Mutating a minibinder against a Bacteroidota DUF721 protein

The target was a DUF721 domain-containing protein from Bacteroidota, possibly a single domain of a longer chain.

Target sequence: MYKKKNPHPASIRKSEATPLGQVINEMFDAYHLNRKVDQTQVVNLWPKIMGKAIASRTKGVFMKDSKLFVTVESSALKQELHMSKERIIYLFREELGKEVVKEIVLL

Starting binder, 72 residues: SEAAARARLRRRYRAARRIAEERGLLGNEDIREHVEAGLVVLEEDPDDTEVPVLNLSQLVSYFERLIRRALQ

Predicted starting complex, target first:
Amino acid sequence: MYKKKNPHPASIRKSEATPLGQVINEMFDAYHLNRKVDQTQVVNLWPKIMGKAIASRTKGVFMKDSKLFVTVESSALKQELHMSKERIIYLFREELGKEVVKEIVLL
Amino acid sequence: SEAAARARLRRRYRAARRIAEERGLLGNEDIREHVEAGLVVLEEDPDDTEVPVLNLSQLVSYFERLIRRALQ
């Protein structure tokens, strides 16, 4: 029996209405909510962690999955941030007590 | 609606990406980085609403600006 009909959201049939299917969906929803809360915390912490000077020169910050996307217009700032990616990830981990940001994408 | 706005942004991104590819602009690191970012945030999961529309709009507009400047 192939697993296509069970291993991903599209393969979970109408059995989601069963008690087991309902429990699985509720756990899935809780994981997504927790991830969204963590992502919001990262975005809100950007100014605190990076400081006013960098934050004022940041055009946009958002998360997708474990990637933090940061837009800056200054090539010099962008290069400086490139050299500091591991430190920035560490600072977020220390502030949050867990690793939420795994990669920084500079735009 | 937000779904319509995301669809419009995806179409703009694809058009900009096509221009970057056709005009040989992928040697520009900033343009290449925006192509890759757009693939992740706009194309990988079209039903995903994780990234706010405002952030997608800013990304696409900046990408278009990079292309416009590179063609001048």

The target site was a stretch of β-strands bearing Phe62, Lys64, Phe69 and Leu107, bordered by Asp65 in a loop and by the helical residues Gln39 and Lys78. The binder met it with helices 2 and 3 and the loop between them. All structures and binding changes here were computed, and none was checked by measurement. Each candidate was made from, and compared with, the best design so far, called the parent. Mutations always refer to the binder.

1. Versus the parent, A37V was predicted to bind worse. Ala37, in helix 2, lay against the target's Phe69 and Leu107. Valine reached both, but binder Val41 lost contact with Phe69. The branched side chain was probably too bulky for this close approach.

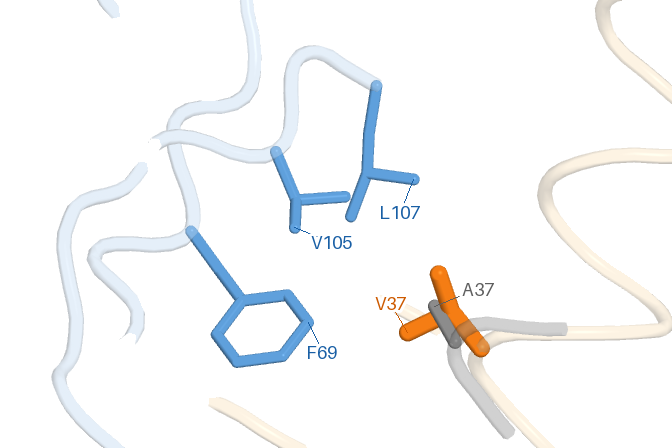
A37V beside target Phe69, Val105 and Leu107, with the old side chain gray, the new one orange and target residues blue. The close-ups each come from a single predicted structure, whose polar contacts are dashed; the text goes by what most predictions agree on, which may be fewer bonds.

2. In predicted binding, the N55P variant was impaired. Proline, like the original asparagine in helix 3, rested on target Phe62, and binder Leu59 and Tyr62 gained contacts with target Phe62 and Thr71, respectively. These contacts did not explain the loss, though proline's rigid ring and missing backbone NH may have suited the position poorly.

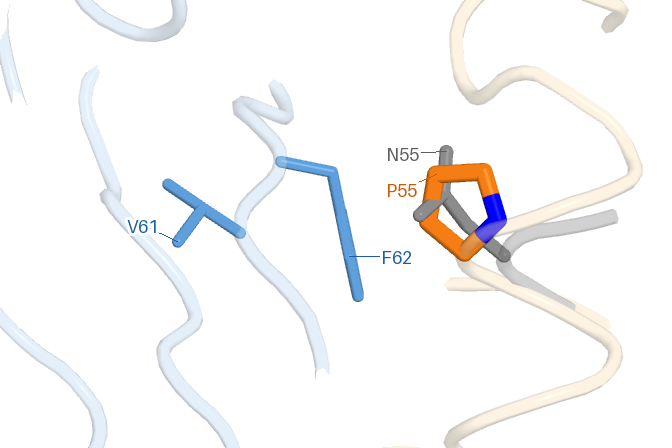
N55P with target Val61 and Phe62.

3. H34T was flagged as probably looser than the parent in the model. His34, in helix 2, leaned on target Leu107, which the shorter threonine only grazed. Binder Tyr62 picked up a contact with that leucine, but apparently could not replace the cover given by the histidine ring.

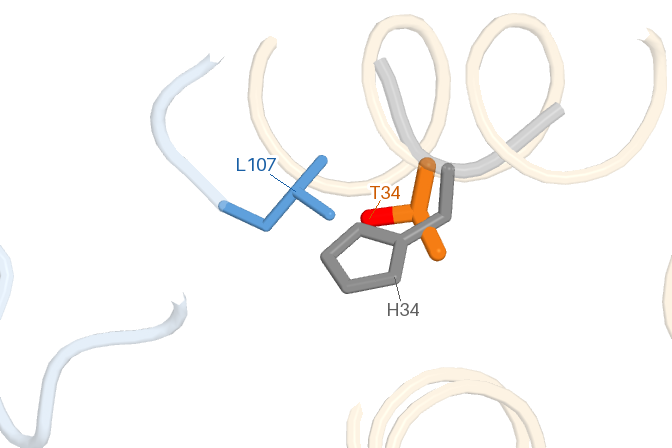
H34T with target Leu107.

4. The computed verdict on V40E was that it was probably a better binder. Val40, in helix 2, had touched only target Lys64. Glutamate kept that contact and reached target Lys67, forming a salt bridge that likely outweighed the nearby negative charge of target Asp65. Elsewhere, binder Tyr62 met target Thr71, while binder Glu50 lost its salt bridge to Lys64 and binder Leu59 left target Leu107. V40E was carried forward as the new parent.

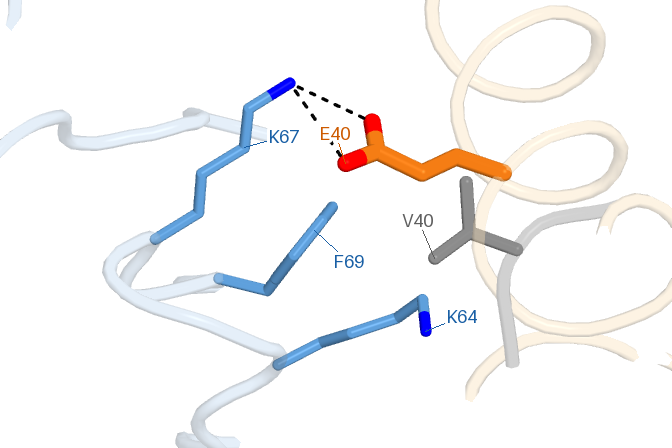
V40E with target Lys64, Lys67 and Phe69.

5. The E50Y mutant looked like a large step backward in the prediction. From the binder's loop, Glu50 had formed a salt bridge with target Arg35, hydrogen-bonded to Gln39 and the Asp65 backbone, and lain along Lys64. Tyrosine gave all this up and settled against target Lys36, suggesting that its ring could not fit the polar niche. Binder Arg65 also came near the similarly charged target Lys59.

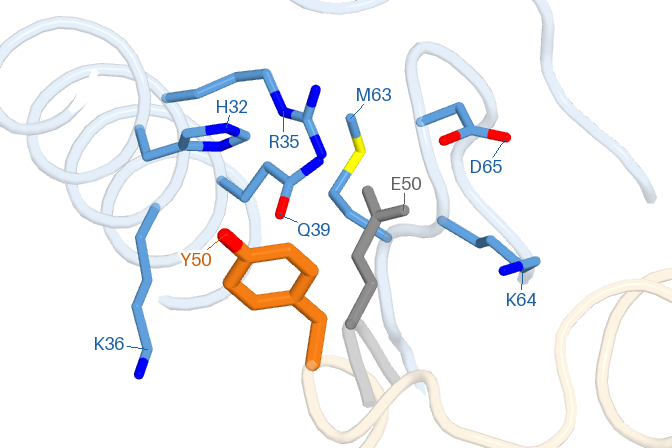
E50Y with target Arg35, Lys36, Gln39, Lys64 and Asp65.

6. Against the parent, D48Y was expected to bind worse. The loop residue Asp48 had paired with target Lys64. Tyrosine lay against that lysine and hydrogen-bonded to the target's Asp65 backbone, while binder Asp45 took over the salt bridge, at the price of approaching Asp65. Binder Glu50 lost its hold on target Gln39 and Lys64, so the ring may have disturbed the neighboring polar contacts.

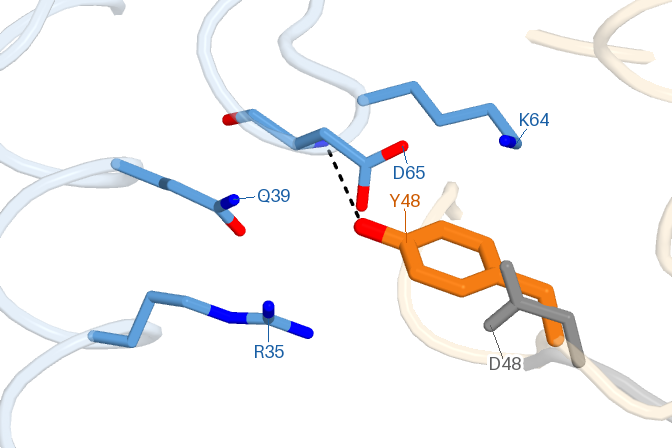
D48Y with target Arg35, Gln39, Lys64 and Asp65.

7. Modelled binding was impaired for D30L. Asp30, in helix 2, formed a salt bridge with target Lys78. Leucine still touched the lysine but could not balance its charge, which probably accounted for the loss.

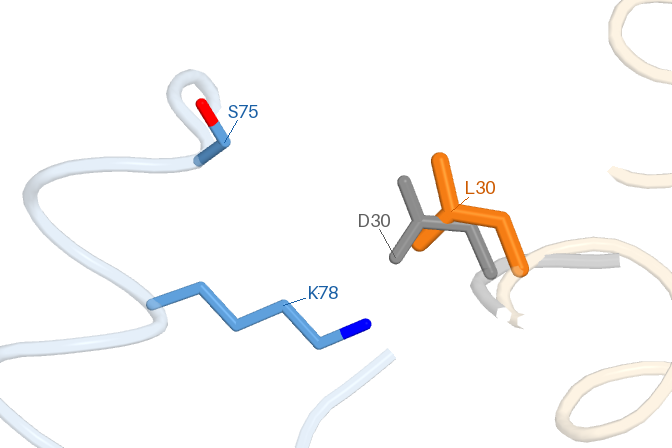
D30L with target Ser75 and Lys78.

8. E50A drew a flag as likely looser than the parent in the calculation. Alanine made no lasting contact with the target, abandoning the links from Glu50 to target Arg35, Gln39, Lys64 and Asp65, although binder Leu59 regained target Leu107. The predicted penalty was smaller than for tyrosine, suggesting that vacating this polar niche cost less than introducing a ring.

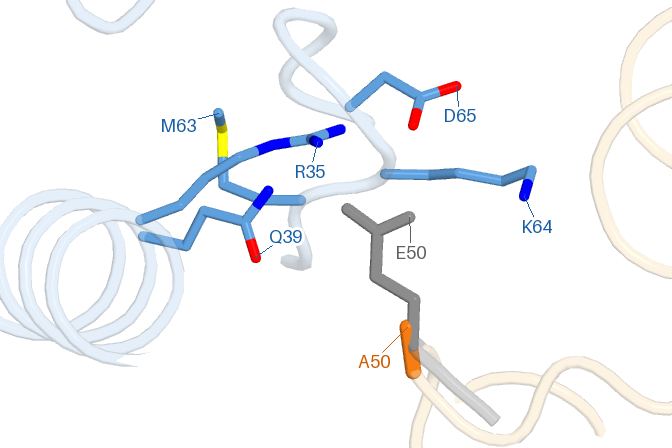
E50A with target Arg35, Gln39, Lys64 and Asp65.

9. E50W was annotated as a far worse binder by prediction. Tryptophan lost the glutamate's polar network and, like tyrosine, lay against target Lys36, here with a backbone hydrogen bond as well. Aromatic contact with that lysine appeared to be a poor exchange for the original interactions.

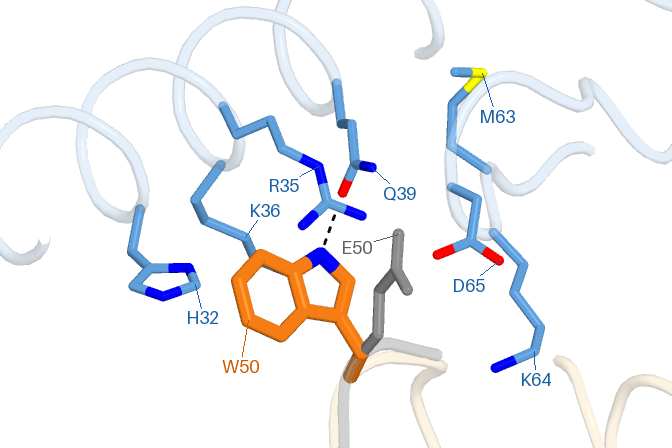
E50W with target Arg35, Lys36, Gln39, Lys64 and Asp65.

10. The N55T mutant looked like a step backward in the model. Threonine kept the asparagine's contact with target Phe62, and nothing else at the interface changed to explain the result. Branching close to the backbone may have been awkward at this point in helix 3.

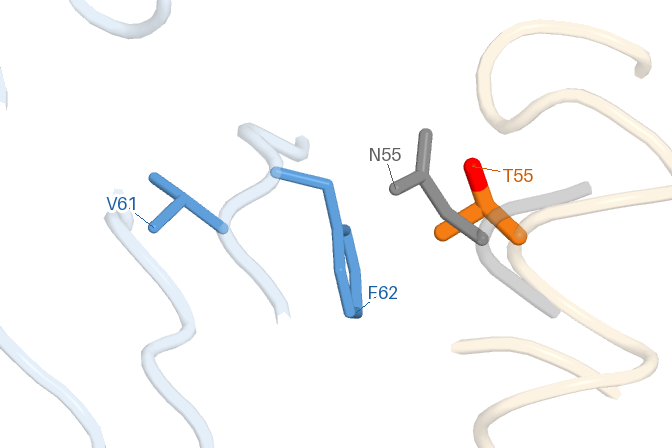
N55T with target Val61 and Phe62.

11. Compared with the parent, P52S was predicted to bind about equally well. Neither proline nor serine at this loop position held a consistent contact with the target. Binder Glu50 sat less snugly against target Gln39, but the loop seemed to tolerate a small polar residue. The parent kept Pro52.

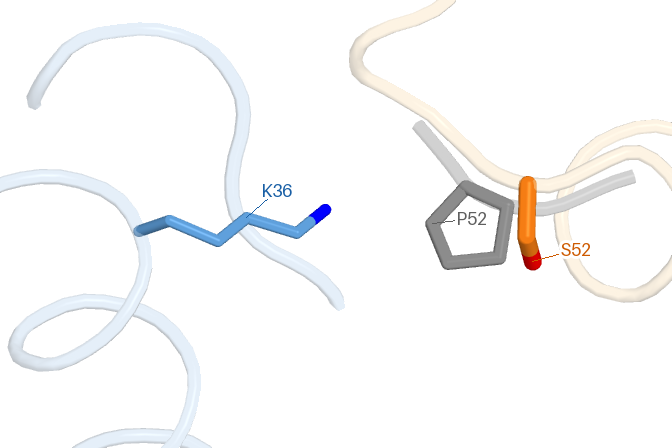
P52S with target Lys36.

12. Predicted binding was severely impaired for P52V. The variant could not be placed reliably on the target, so its contacts could not be interpreted. Since Pro52 had no persistent target contact and serine was tolerated, the branched valine may have upset the shape of the loop.

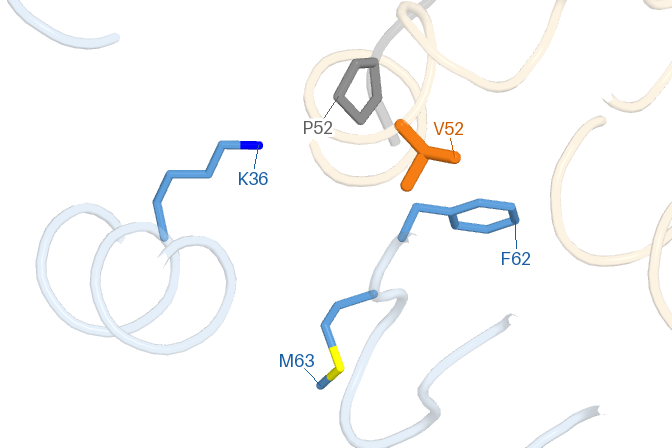
P52V laid onto the parent's pose, with target Lys36, Phe62 and Met63.

13. T49I was flagged as probably indistinguishable from the parent in computed binding. Neither side chain at this loop position engaged the target steadily, so the added hydrophobic surface had no evident partner. Binder Leu59 gained contacts with target Phe62 and Leu107, and binder Glu50 eased away from target Gln39, to no net effect. Thr49 stayed.

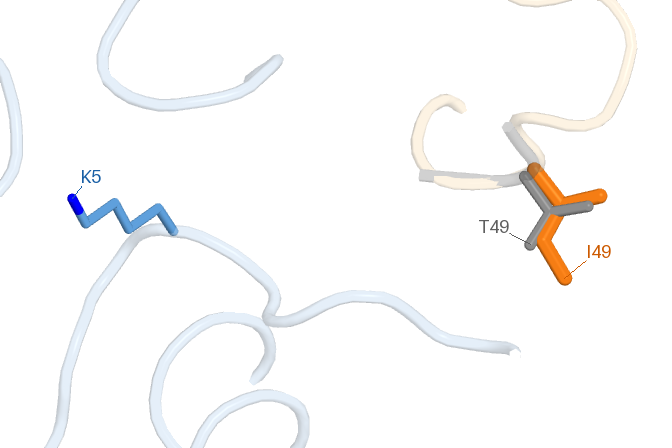
T49I with target Lys5.

14. The computed verdict on Y62R was that it was probably a better binder. Binder Tyr62, in helix 3, had rested on target Thr71. Arginine kept that contact and added a hydrogen bond to the backbone of target Val72, a plausible benefit of its reach and hydrogen-donating tip. Binder Gln58 also bonded to the target's Lys59 backbone, and binder Glu50 recovered its salt bridge with target Lys64, though binder Glu44 came near the acidic target Asp65. The V40E/Y62R design became the parent.

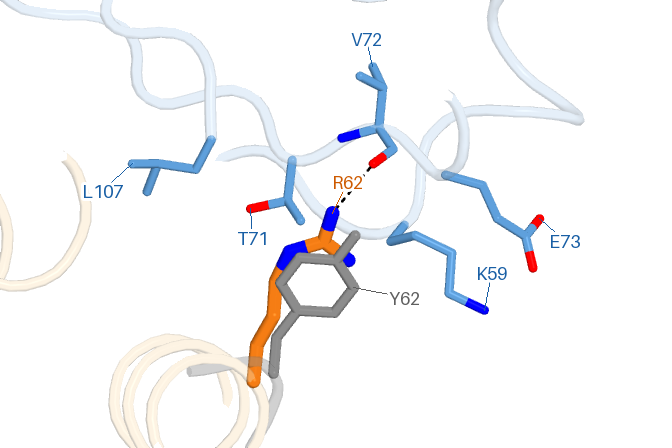
Y62R with target Lys59, Thr71, Val72, Glu73 and Leu107.

15. Repeated on the new parent, E50Y looked like a step backward in the prediction. Tyrosine again lay against target Lys36, giving up the salt bridges to Arg35 and Lys64 and the hydrogen bonds to Gln39 and Asp65. Binder Glu44 moved clear of Asp65. The predicted loss was milder than before, but the ring still seemed ill suited here.

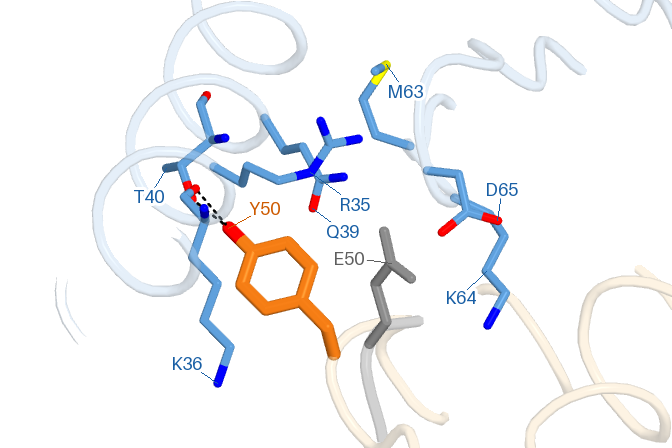
E50Y in the V40E/Y62R parent, with target Arg35, Lys36, Gln39, Lys64 and Asp65.

16. Versus the parent, E50S was expected to bind about as well. Serine only brushed target Gln39, and binder Glu40 slipped off target Lys64. Losing the Glu50 network without a penalty suggested that it was dispensable in this parent, perhaps because neither Glu50 nor binder Glu44 now placed a negative charge beside target Asp65. Alanine had been tried only on the earlier parent, so the hydroxyl could not be given the credit. Glu50 was retained.

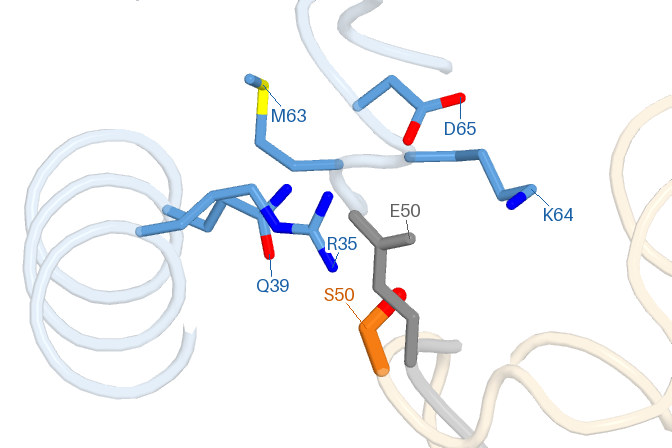
E50S with target Arg35, Gln39, Lys64 and Asp65.

17. In modelled binding, the N55D variant was essentially unchanged. Aspartate sat against target Phe62 just as asparagine had. The two are nearly identical in shape, so this helix 3 position appeared to depend more on geometry than on charge. The parent kept Asn55.

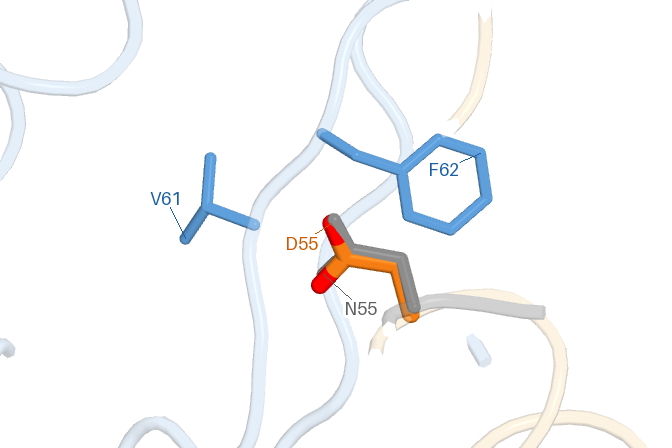
N55D with target Val61 and Phe62.

18. E50D was flagged as likely on a par with the parent in the calculation. The shorter acid lost the glutamate's salt bridges and hydrogen bonds and touched target Lys36 instead. Binder Glu40 left target Lys64, and binder Asp48 replaced Glu44 near target Asp65. Because aspartate met Lys36 without penalty, the aromatics had more likely suffered from their bulk or hydrophobicity than from that contact. Glu50 again stayed.

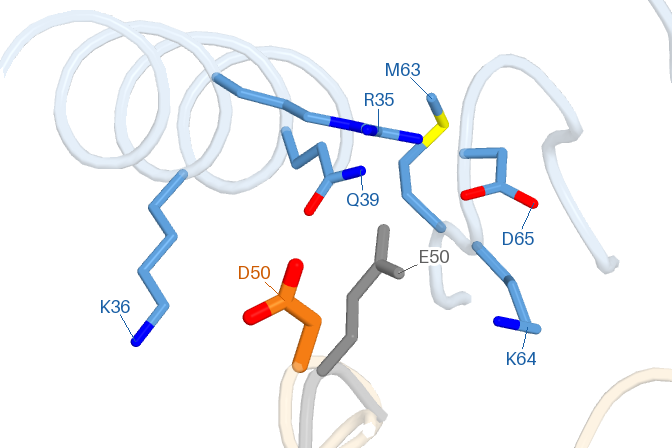
E50D with target Arg35, Lys36, Gln39, Lys64 and Asp65.

19. Repeated on the current parent, N55T was annotated as probably a worse binder by prediction. Threonine still touched target Phe62, but binder Glu40 lost its contact with target Lys64, binder Glu50 its salt bridge to the same lysine, and binder Gln58 its hydrogen bond to target Lys59. The branched residue may have shifted how the binder sat, although its earlier penalty had come without such losses.

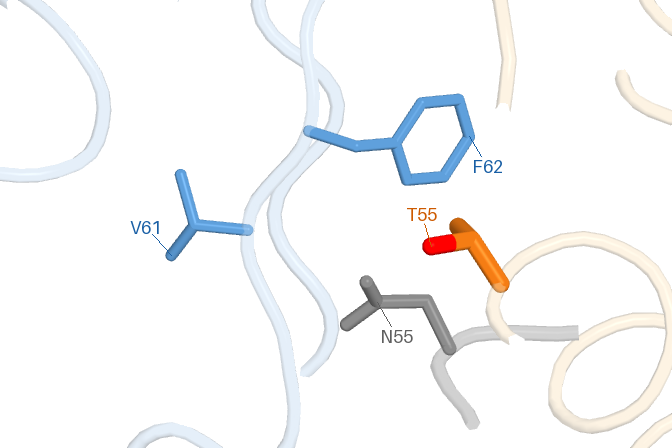
N55T in the V40E/Y62R parent, with target Val61 and Phe62.

The best design overall was V40E/Y62R. It was predicted to bind far better than the starting design, and its interface was modelled with confidence.

Final binder: SEAAARARLRRRYRAARRIAEERGLLGNEDIREHVEAGLEVLEEDPDDTEVPVLNLSQLVSRFERLIRRALQ

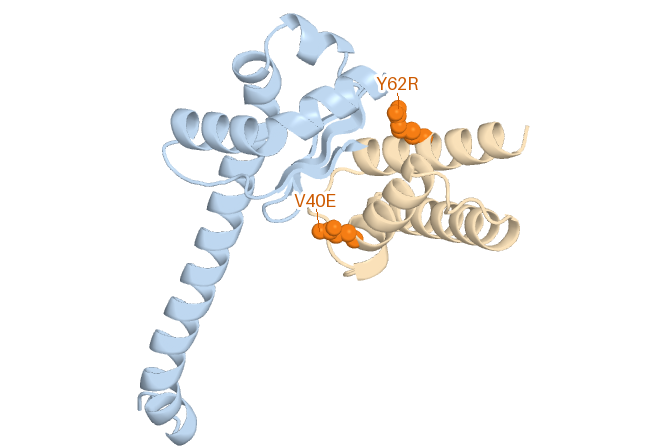
The final complex, with the target pale blue, the binder pale orange and the side chains changed by V40E/Y62R as orange spheres.

The predictions favored a close fit over the target's hydrophobic strand residues, surrounded by polar contacts. At target Leu107, they preferred the binder's small Ala37 to valine and its His34 ring to threonine. Binder Val41 and Val51, neither of which was varied, covered target Phe62 and Lys64, with Val41 also reaching Phe69. Binder position 55, beside Phe62, suited asparagine or aspartate.

Around that center, the models favored acids facing the target's lysines: Asp30 at Lys78, joined by the untested Glu33, then Glu40 at Lys67 and Asp48 at Lys64. On helix 3 they favored the long hydrogen-bond donor Arg62, reaching the backbone of target Val72. Binder position 50 was best left polar and free of rings. Glutamate made the richest contacts there, but serine and aspartate were predicted to do about as well in the final design.

The changes to avoid, by these predictions, were aromatics at binder positions 48 and 50, alanine at 50, leucine in place of Asp30, proline at 55, and β-branched residues at 34, 37, 52 and 55. Added hydrophobic surface did not improve predicted binding anywhere it was tried, and both gains came from long, charged side chains that kept an existing contact while reaching a new polar partner.